# Editing a nanobody against a cyclophilin-like domain-containing protein

The target, a cyclophilin-like domain-containing protein from Bacillota: MKWIKYLSMMVMSLTLCACTTSKSLSLVTSFDDKVTITLDTTDGYDIKYRDDLLTILLDKQVQMEGVLVSGEGVEDFLNSLRERYSFEQAKAPFVYEWCEEQGETMILCPLQYGRLALVFSSLQEHEQVRPILERLSFSLYD

The starting nanobody, numbered sequentially along its chain: QVQLVESGGGLVQVGGSLRLSCVVSGSSSALALFGWYRQAPGKRREMVADIFLTILKNYAGSVKGRFTISRDNAKKTSYLQMNNVKPEDTGVYYCRLFSGGWYWGQGTQVTVSS

Structure prediction before any mutation:
């Protein structure tokens, strides 16, 4: 009787200790590019994907939006943004470009030159966005 | 095949309002940037507004404060709300989209009359 209760509590404890510290989204583009996006979800962070839109949340409040852009026109698209805005290069665990206009931030993350990029937007300044980007990682599969 | 279909154009009086819609069909990639452009007779096509993702919006100076761009991802639709229209707003309005490549709609006529 008591050891069965301990086994039940151990199963419940293992279930609770199996709480994830990260969340991964595996996406396949219409051009058959395969990307896994992983977020460190500690400290109340979450990532969701719905209607081709990524959202990164802190305590259920949207912090960033993102889209995965793909196809042969990706570099022309990124260059059109670089012509309109003054991007700076930075590094989280990955190299990215950012620009800030009136306290709002645009992020460009080229993943595969000319074919694949992640782009983000936030209503927060780059200083507030950078710690969120440090929680992200990407894996590419071909 | 990606197709963009504009609607909501027509005749509007000076100071009036119109709402344009652009519906995307056949898209094979995420919808990163919607834009609205216009072309008056004898003039070049010019940018009116665009929206990056859902929140970062840019406007031509001539329409800022009068027009509002928005989008609905679930419906794959962009909207241009045109308020307090002026005679110089007359023209053909085109939506533009990046989705794996650049696409244009066929346009919708807006005519502002006094």
């Amino acid at each position: 009787m008591k050891w069965i209760k301990y086994l039940s509590m151990m199963v419940m404890s293992l279930t609770l200790c199996a709480c994830t510290t990260s969340k991964s989204l595996s996406l396949v583009t219409s051009f058959d590019d395969k990307v896994t996006i992983t977020l460190d979800t500690t400290d109340g962070y979450d990532i969701k994907y719905r209607d081709d839109l990524l959202t990164i949340l802190l305590d259920k409040q949207v912090q960033m939006e993102g889209v995965l852009v793909s196809g042969e026109g990706v570099e022309d698209f990124l260059n059109s943004l670089r012509e309109r805005y003054s991007f700076e290069q930075a590094k989280a665990p990955f190299v990215y470009e950012w620009c800030e206009e009136q306290g709002e931030t645009m992020i460009l993350c080229p993943l595969q030159y000319g074919r694949l990029a992640l782009v983000f937007s936030s209503l927060q300044e780059h200083e507030q966005v950078r710690p969120i980007l440090e929680r992200l990682s990407f894996s590419l599969y071909d | 095949q990606v197709q963009l279909v504009e609607s909501g154009g027509g005749l509007v009086q000076v100071g009036g309002s119109l709402r344009l819609s652009c519906v995307v069909s056949g898209s094979s990639s995420a919808l990163a940037l919607f834009g609205w452009y216009r072309q008056a007779p004898g003039k070049r096509r010019e940018m009116v507004a665009d929206i990056f993702l859902t929140i970062l919006k840019n406007y031509a100076g001539s329409v800022k404060g009068r027009f509002t761009i928005s989008r609905d991802n679930a419906k794959k639709t962009s909207y241009l709300q045109m308020n307090n229209v002026k005679p110089e707003d007359t023209g053909v309005y085109y939506c533009r989209l990046f989705s794996g490549g650049w696409y244009w709609g066929q346009g919708t006529q807006v005519t502002v009359s006094s």

All structures and binding outcomes here are computed predictions, and none has been checked by experiment.

## D50->N

In the starting design, our first reference, D50 of CDR2 forms a salt bridge with the target's R84. Can a neutral amide of the same size stand in?

The swap is predicted to diminish binding sharply, and the variant finds no reliable pose. Asparagine can hydrogen-bond but cannot offset arginine's charge, so the charge pairing probably helps anchor the nanobody.

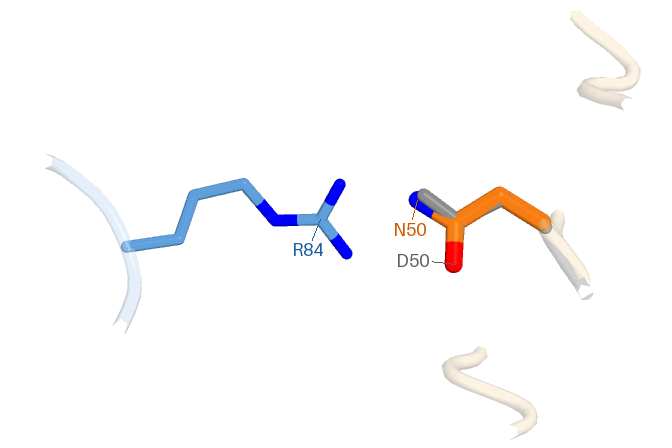
D50->N overlaid on the reference pose beside the target's R84, with the old side chain gray, the new one orange and target residues blue. The close-ups each come from a single predicted structure, whose polar contacts are dashed; a bond that most other predictions lack is treated as absent in the text.

## N58->I

N58, also in CDR2, hydrogen-bonds to the target's Y85. What if isoleucine meets that tyrosine instead?

Predicted binding diminishes. I58 rests against Y85, and the binder's Y37 and M47 reach the target's R84, while I55 shifts from the target's S121 to E65. The added contacts apparently do not repay the lost hydrogen bond.

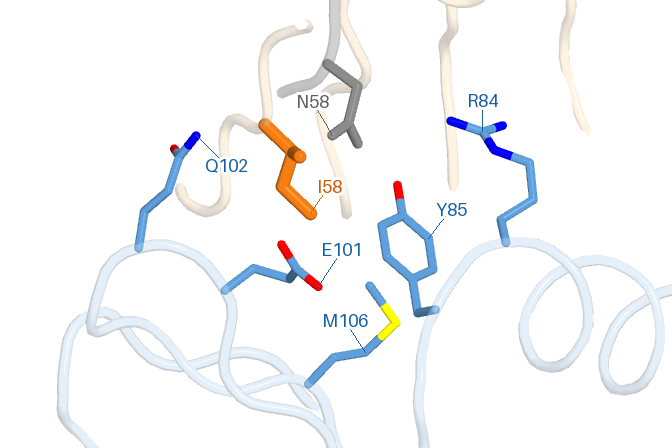
N58->I near the target's R84 and Y85.

## S29->D

S29 in CDR1 only grazes the target's S30, F31 and S70. How does a carboxylate fare there?

It is predicted to boost binding, and this variant becomes the reference. D29 hydrogen-bonds to the target's S30, while the binder's T54 and I55 gain contact with the target's L53 and E65, respectively. Aspartate is a good acceptor and likely suits this hydroxyl-rich patch.

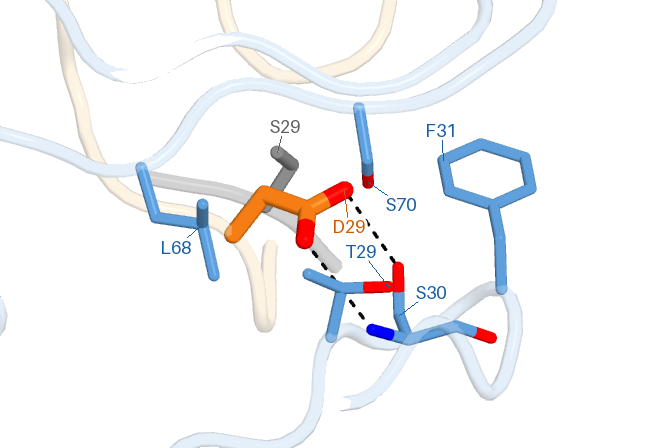
S29->D among the target's T29, S30, F31 and S70.

## L53->K and W102->Y

The binder's L53 in CDR2 lies on the target's E65, G66, V67 and F120, and W102 in CDR3 leans on the target's F77. Will lysine and tyrosine serve?

Together they are predicted to diminish binding severely, leaving no dependable pose. Burying lysine's charge against a largely nonpolar strand could be costly even with E65 nearby, but the edits are not separated.

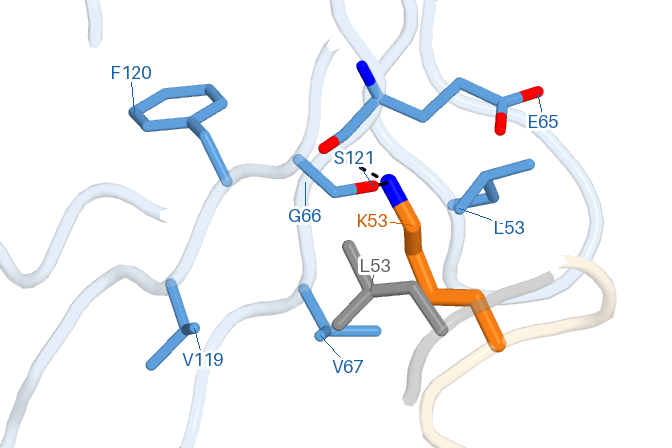
L53->K beside the target's E65, G66, V67 and F120.

## D29->E, A30->M and G100->T

D29 bonds to the target's S30, A30 touches its V67, and G100 in CDR3 skims its F31 and the stretch from S70 to G73. What happens when all three grow?

Modelled binding diminishes greatly. E29 bonds to the target's S30 and S70, M30 spreads over V67 to V69, and T100 makes only faint contact. Over in CDR2, T54 and I55 lose their recently gained contacts. The added bulk may shift the whole binder, so richer local contacts can mislead.

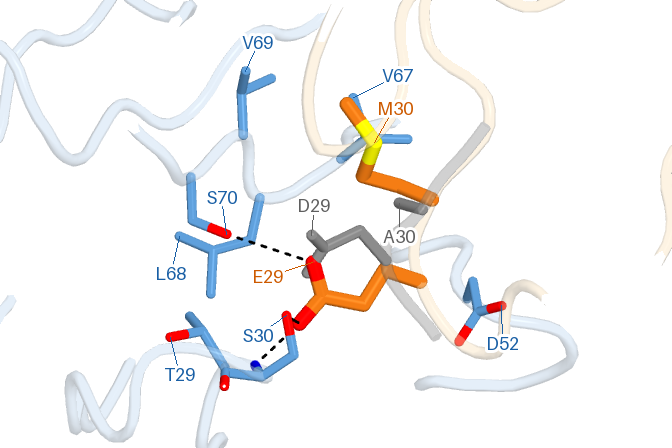
D29->E and A30->M near the target's S30 and V67 to S70.

## S28->F, A32->P and D50->N

In CDR1, S28 brushes the target's S30 and A32 sits on its F77, while D50 pairs with its R84. How do phenylalanine, proline and asparagine do together?

The prediction is for much diminished binding. F28 remains marginal, P32 adds the target's V69, and N50 scarcely reaches R84. New polar contacts form through the binder's K76 and G100, but D50->N was damaging alone and could account for the drop.

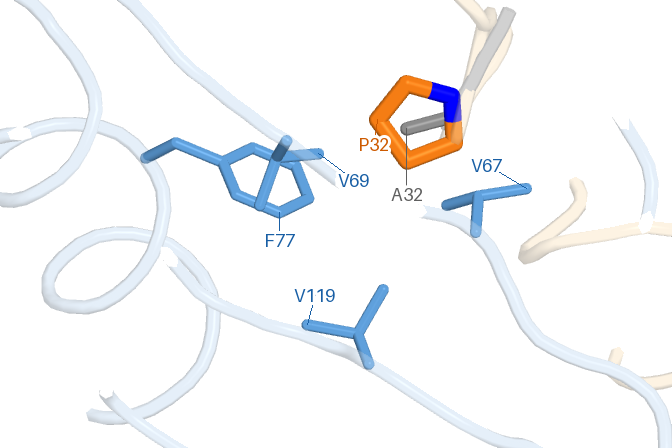
A32->P near the target's V69 and F77.

## L33->F, L56->V and F98->D

L33 in CDR1 touches the target's F77, L56 in CDR2 meets its E104, M106 and S121, and F98 in CDR3 covers its V69, G73 and F77. Can these hydrophobic positions change size and polarity?

This combination is expected to diminish binding heavily. F33 moves to the target's L81 and R84, V56 keeps only M106, and D98 keeps only F77. Reduced coverage and a charge on a greasy surface are both plausible causes.

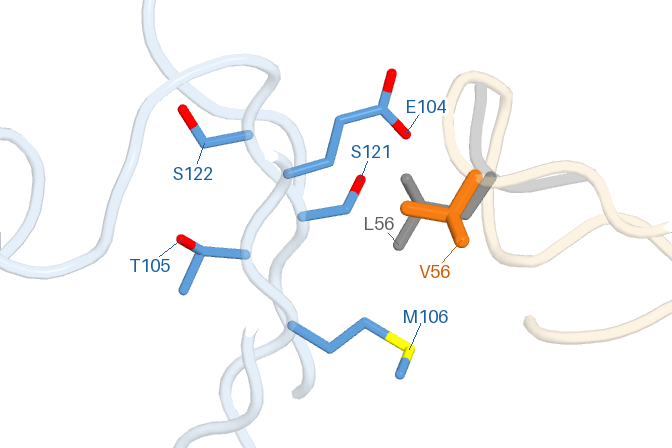
L56->V beside the target's E104, M106 and S121.

## N58->S

In the reference, N58 rests on the target's R84 and bonds to its Y85. Is a smaller polar side chain enough?

Predicted binding is essentially unchanged, and the reference stays. S58 gives up R84 but keeps the bond to Y85. Set beside the isoleucine result, this suggests that hydrogen bonding matters more here than bulk.

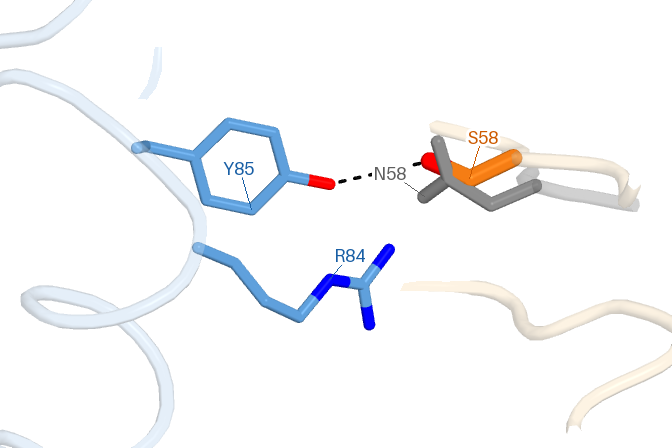
N58->S beside the target's R84 and Y85.

## L33->Y, L53->R and I55->V

The binder's L33 touches the target's F77, its L53 lies along the target's E65 to V67 and F120, and I55 in CDR2 spans the target's E65 and S121 to L123. What do tyrosine, arginine and valine bring?

They are predicted to diminish binding. Y33 keeps F77, but R53 meets only the target's L53 and V67, and V55 only E104. The binder's T54 also loses its backbone hydrogen bond to E65. CDR2 seems to fit the target's strands less snugly.

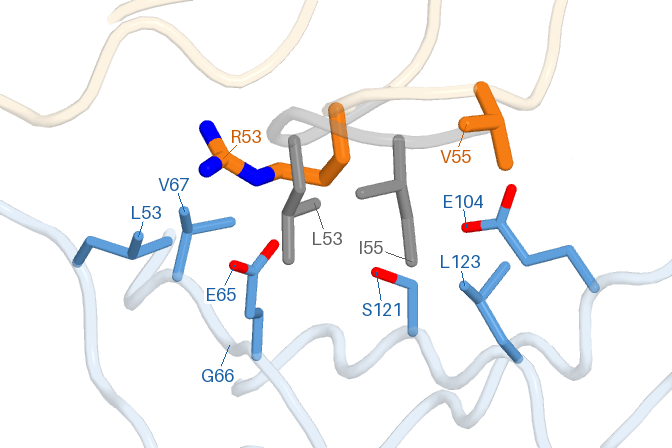
L53->R and I55->V near the target's L53, E65, V67 and E104.

## D29->G, F52->P and W102->Y

D29 bonds to the target's S30, F52 in CDR2 nestles among its F77, M106, V119 and S121, and W102 leans on F77. What follows when all three shrink?

The model predicts about the same binding, so the edits are not kept. G29 bonds to S30 through its backbone, and Y102 holds F77 while adding a hydrogen bond to the target's S80. P52 turns to Y85, and the binder's L53 takes over F77 and M106. That repacking may make up for the missing phenylalanine.

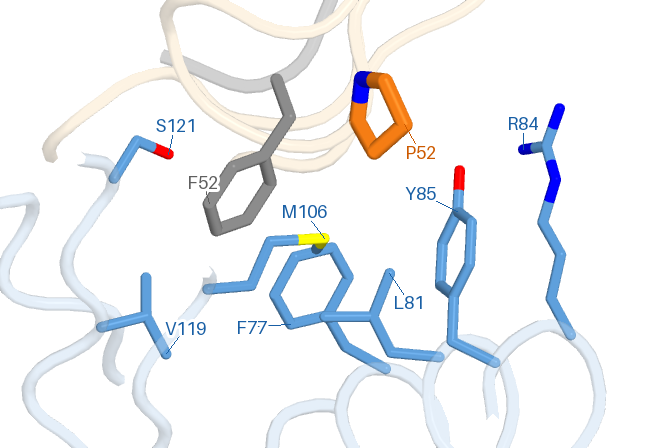
F52->P near the target's F77, Y85, M106 and V119.

## S28->G and W102->A

S28 has only a glancing contact with the target's S30, whereas W102 presses on its F77. Are these side chains dispensable?

Trimming both diminishes predicted binding. G28 stays peripheral, A102 has no lasting contact, and the binder's F98 slips off the target's V69 and G73. The large ring probably both covers F77 and supports F98, although the glycine may contribute to the loss.

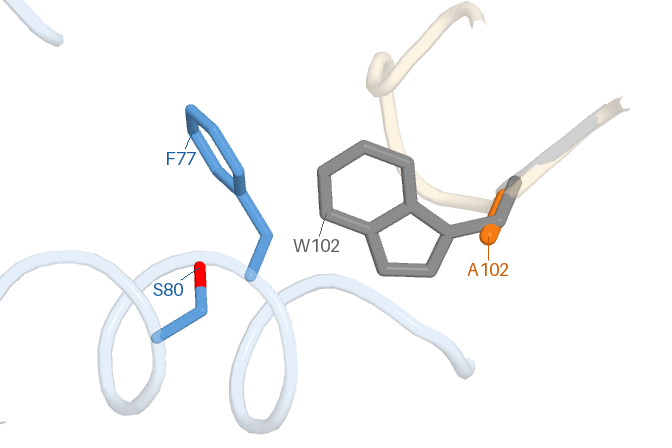
W102->A near the target's F77 and S80.

## A32->S and G100->L

A32 sits on the target's F77, and G100 hovers near its F31 and S70 to G73. What comes of adding a hydroxyl to one and a leucine side chain to the other?

Binding is predicted to diminish steeply. S32 still touches F77 and L100 reaches F31, while the binder's T54 leaves the target's L53. These contacts hardly explain so large a change; leucine may strain the loop, or serine may be too polar for F77.

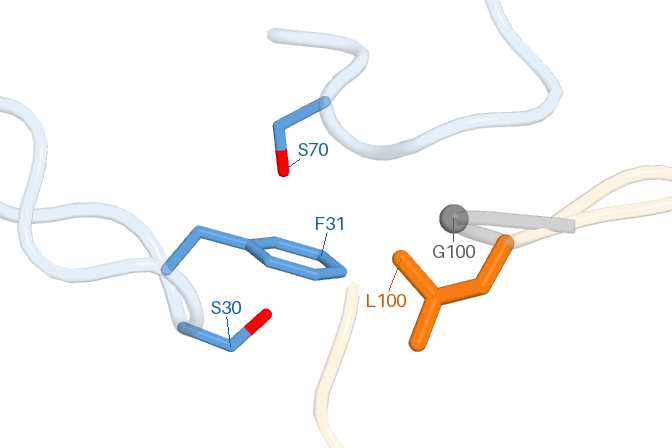
G100->L near the target's S30, F31 and S70.

## F98->A and G100->L

F98 covers the target's V69, G73 and F77, while G100 passes lightly by its F31 and S70. Can bulk move from one CDR3 position to the other?

The exchange is predicted to diminish binding by a wide margin. L100 meets F31 and S70, but A98 retains only F77, which the binder's L33 no longer touches. Contact at the rim seems a poor substitute for an aromatic ring on the target's helix.

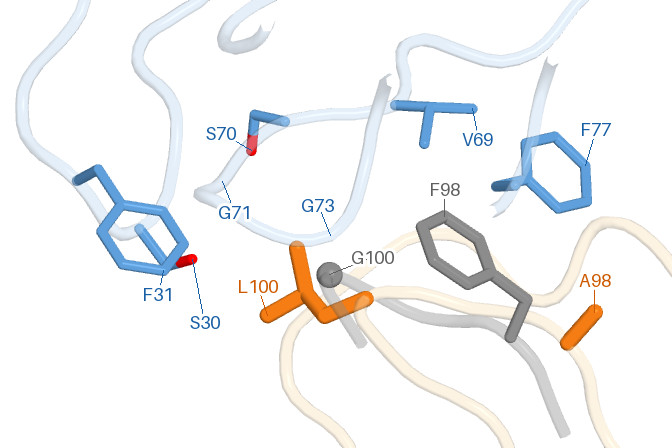
F98->A and G100->L near the target's F31, V69, S70 and F77.

## D50->V, L53->F and G100->P

D50 pairs with the target's R84, the binder's L53 fits against the target's E65 to V67 and F120, and G100 skirts its S70. How do three nonpolar replacements behave?

Computed binding diminishes drastically, with no trustworthy pose. Valine cannot form the salt bridge, which may be reason enough. Phenylalanine could also crowd the strand, and proline restricts the backbone, but neither is tested alone.

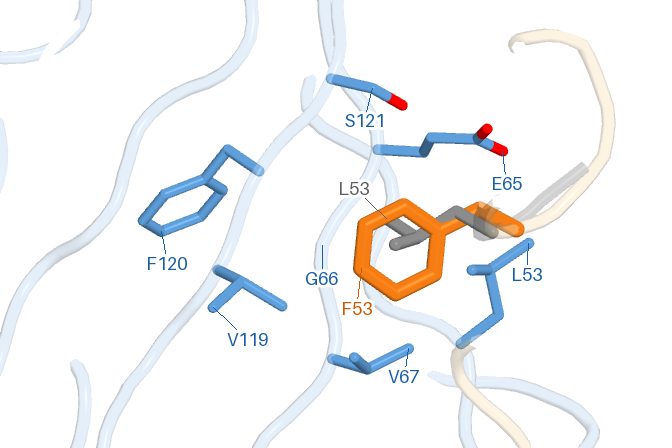
L53->F overlaid on the reference pose beside the target's E65, G66, V67 and F120.

## A30->L and W102->F

A30 touches the target's V67, and W102 its F77. Does it matter which hydrophobic residues fill these places?

This pair is predicted to diminish binding strongly. L30 and F102 keep the same partners, while the binder's T54 loses the target's L53 and L56 loses its S121. The contacts explain little, though leucine, like methionine earlier, may be too large for position 30.

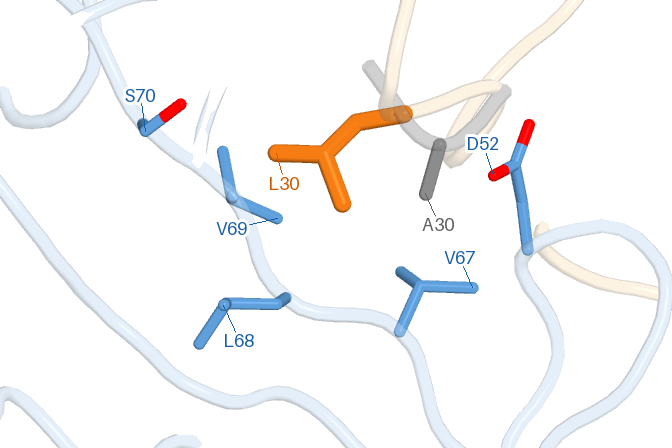
A30->L near the target's V67, L68 and V69.

## I55->V, N58->D and G100->L

I55 spans the target's E65 and S121 to L123, N58 contacts its R84 and Y85, and G100 lies loosely by its F31. What is the net effect of valine, aspartate and leucine?

Predicted binding is greatly diminished. D58 forms a salt bridge with R84 but loses Y85, V55 keeps only L123, and L100 touches F31. The binder's T54 again loses its backbone bond to E65. The new charge pair evidently cannot carry this combination, and every variant containing L100 has fared poorly.

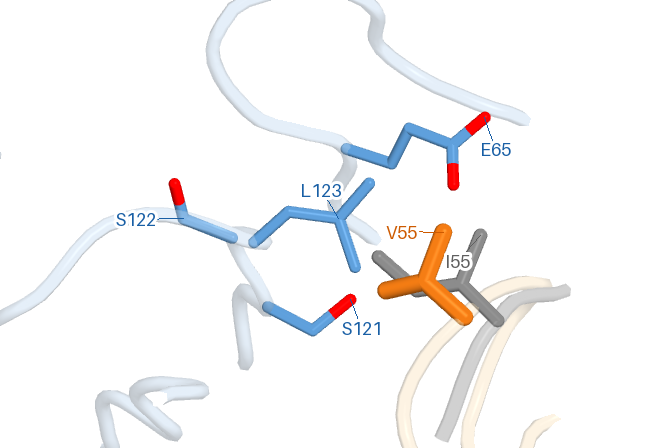
I55->V beside the target's E65, S121, S122 and L123.

## A30->G and L53->V

A30 rests on the target's V67, and the binder's L53 on the target's E65 to V67 and F120. What if each loses a carbon?

The pair is predicted to boost binding and joins D29 in the new reference. G30 only brushes the target's D52, V67 and L68, while V53 meets E65 and S121. The binder's D29 settles against the target's T29 and S30, and L56 moves toward Y85.

Smaller side chains may let the loops seat more closely, though neither edit can be credited alone. T54 loses its backbone bond to E65 here too, so that bond appears dispensable.

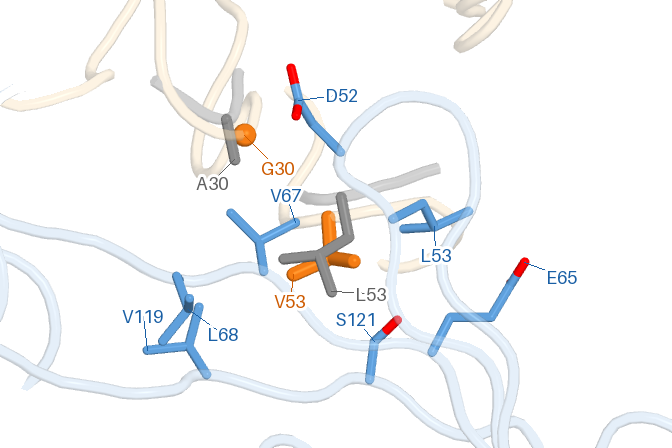
A30->G and L53->V near the target's E65, V67, L68 and S121.

## F52->L, L56->I and G100->S

F52 now contacts the target's L81, M106, V119 and S121, L56 meets its Y85, E101 and M106, and G100 still skims its F31 and S70 to G73. How do leucine, isoleucine and serine compare?

The trio is predicted to boost binding and becomes the reference. L52 retains L81, M106 and V119, I56 lies on E104, M106 and S121, and the binder's V53 gains the target's G66. S100 makes only slight contact. A better fit of CDR2 is a reasonable explanation, but the individual contributions are unknown.

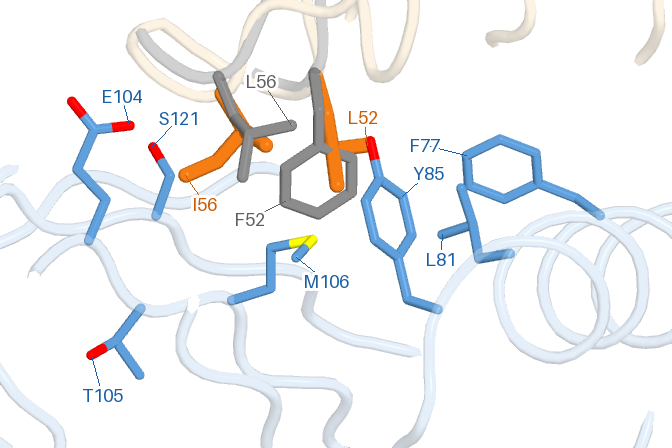
F52->L and L56->I near the target's L81, E104, M106 and S121.

## What this target wants from a binder

The best design carries S29->D, A30->G, F52->L, L53->V, L56->I and G100->S. It is predicted to bind far better than the start, with a confidently modelled interface.

Its sequence is: QVQLVESGGGLVQVGGSLRLSCVVSGSSDGLALFGWYRQAPGKRREMVADILVTIIKNYAGSVKGRFTISRDNAKKTSYLQMNNVKPEDTGVYYCRLFSSGWYWGQGTQVTVSS

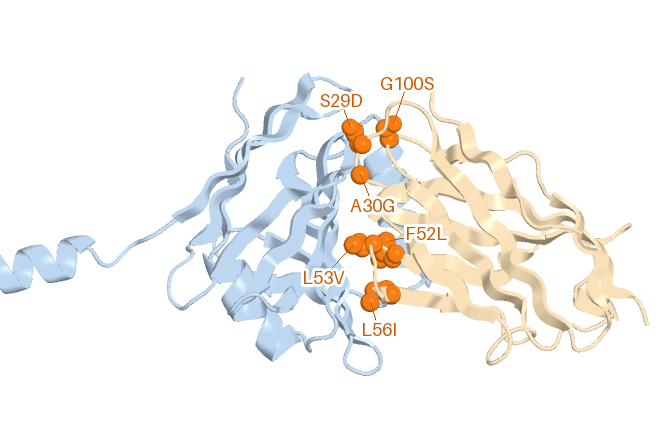
The whole final complex, with the target pale blue, the binder pale orange and side chains that differ from the start as orange spheres.

The predictions favor a hydrophobic interface with a few well-placed polar anchors. The binder's D50 should keep its negative charge opposite the target's R84. Aspartate at binder position 29 suits the target's S30 and S70, and a neutral hydrogen-bonding residue at 58 suits its Y85. These preferences have support from single edits; the rest are inferred from combinations.

In CDR2, the favored residues are the aliphatic L52, V53, I55 and I56, which cover the target's strands around V67, M106 and V119 to S122, with T54 bonding to the target's E65 and S121. The target's F77 is best surrounded by the binder's A32, L33, F98 and W102. Binder positions 30 and 100 do best when small, and in the best design G30 forms a backbone hydrogen bond with the target's L68.

The predictions argue against neutralizing D50, placing long charged or aromatic side chains at 53, shortening 55 or 56 to valine, removing the rings at 98 or 102, and adding bulk at 30 or 100. Extra contacts at one position appear to help only when the rest of the interface still fits.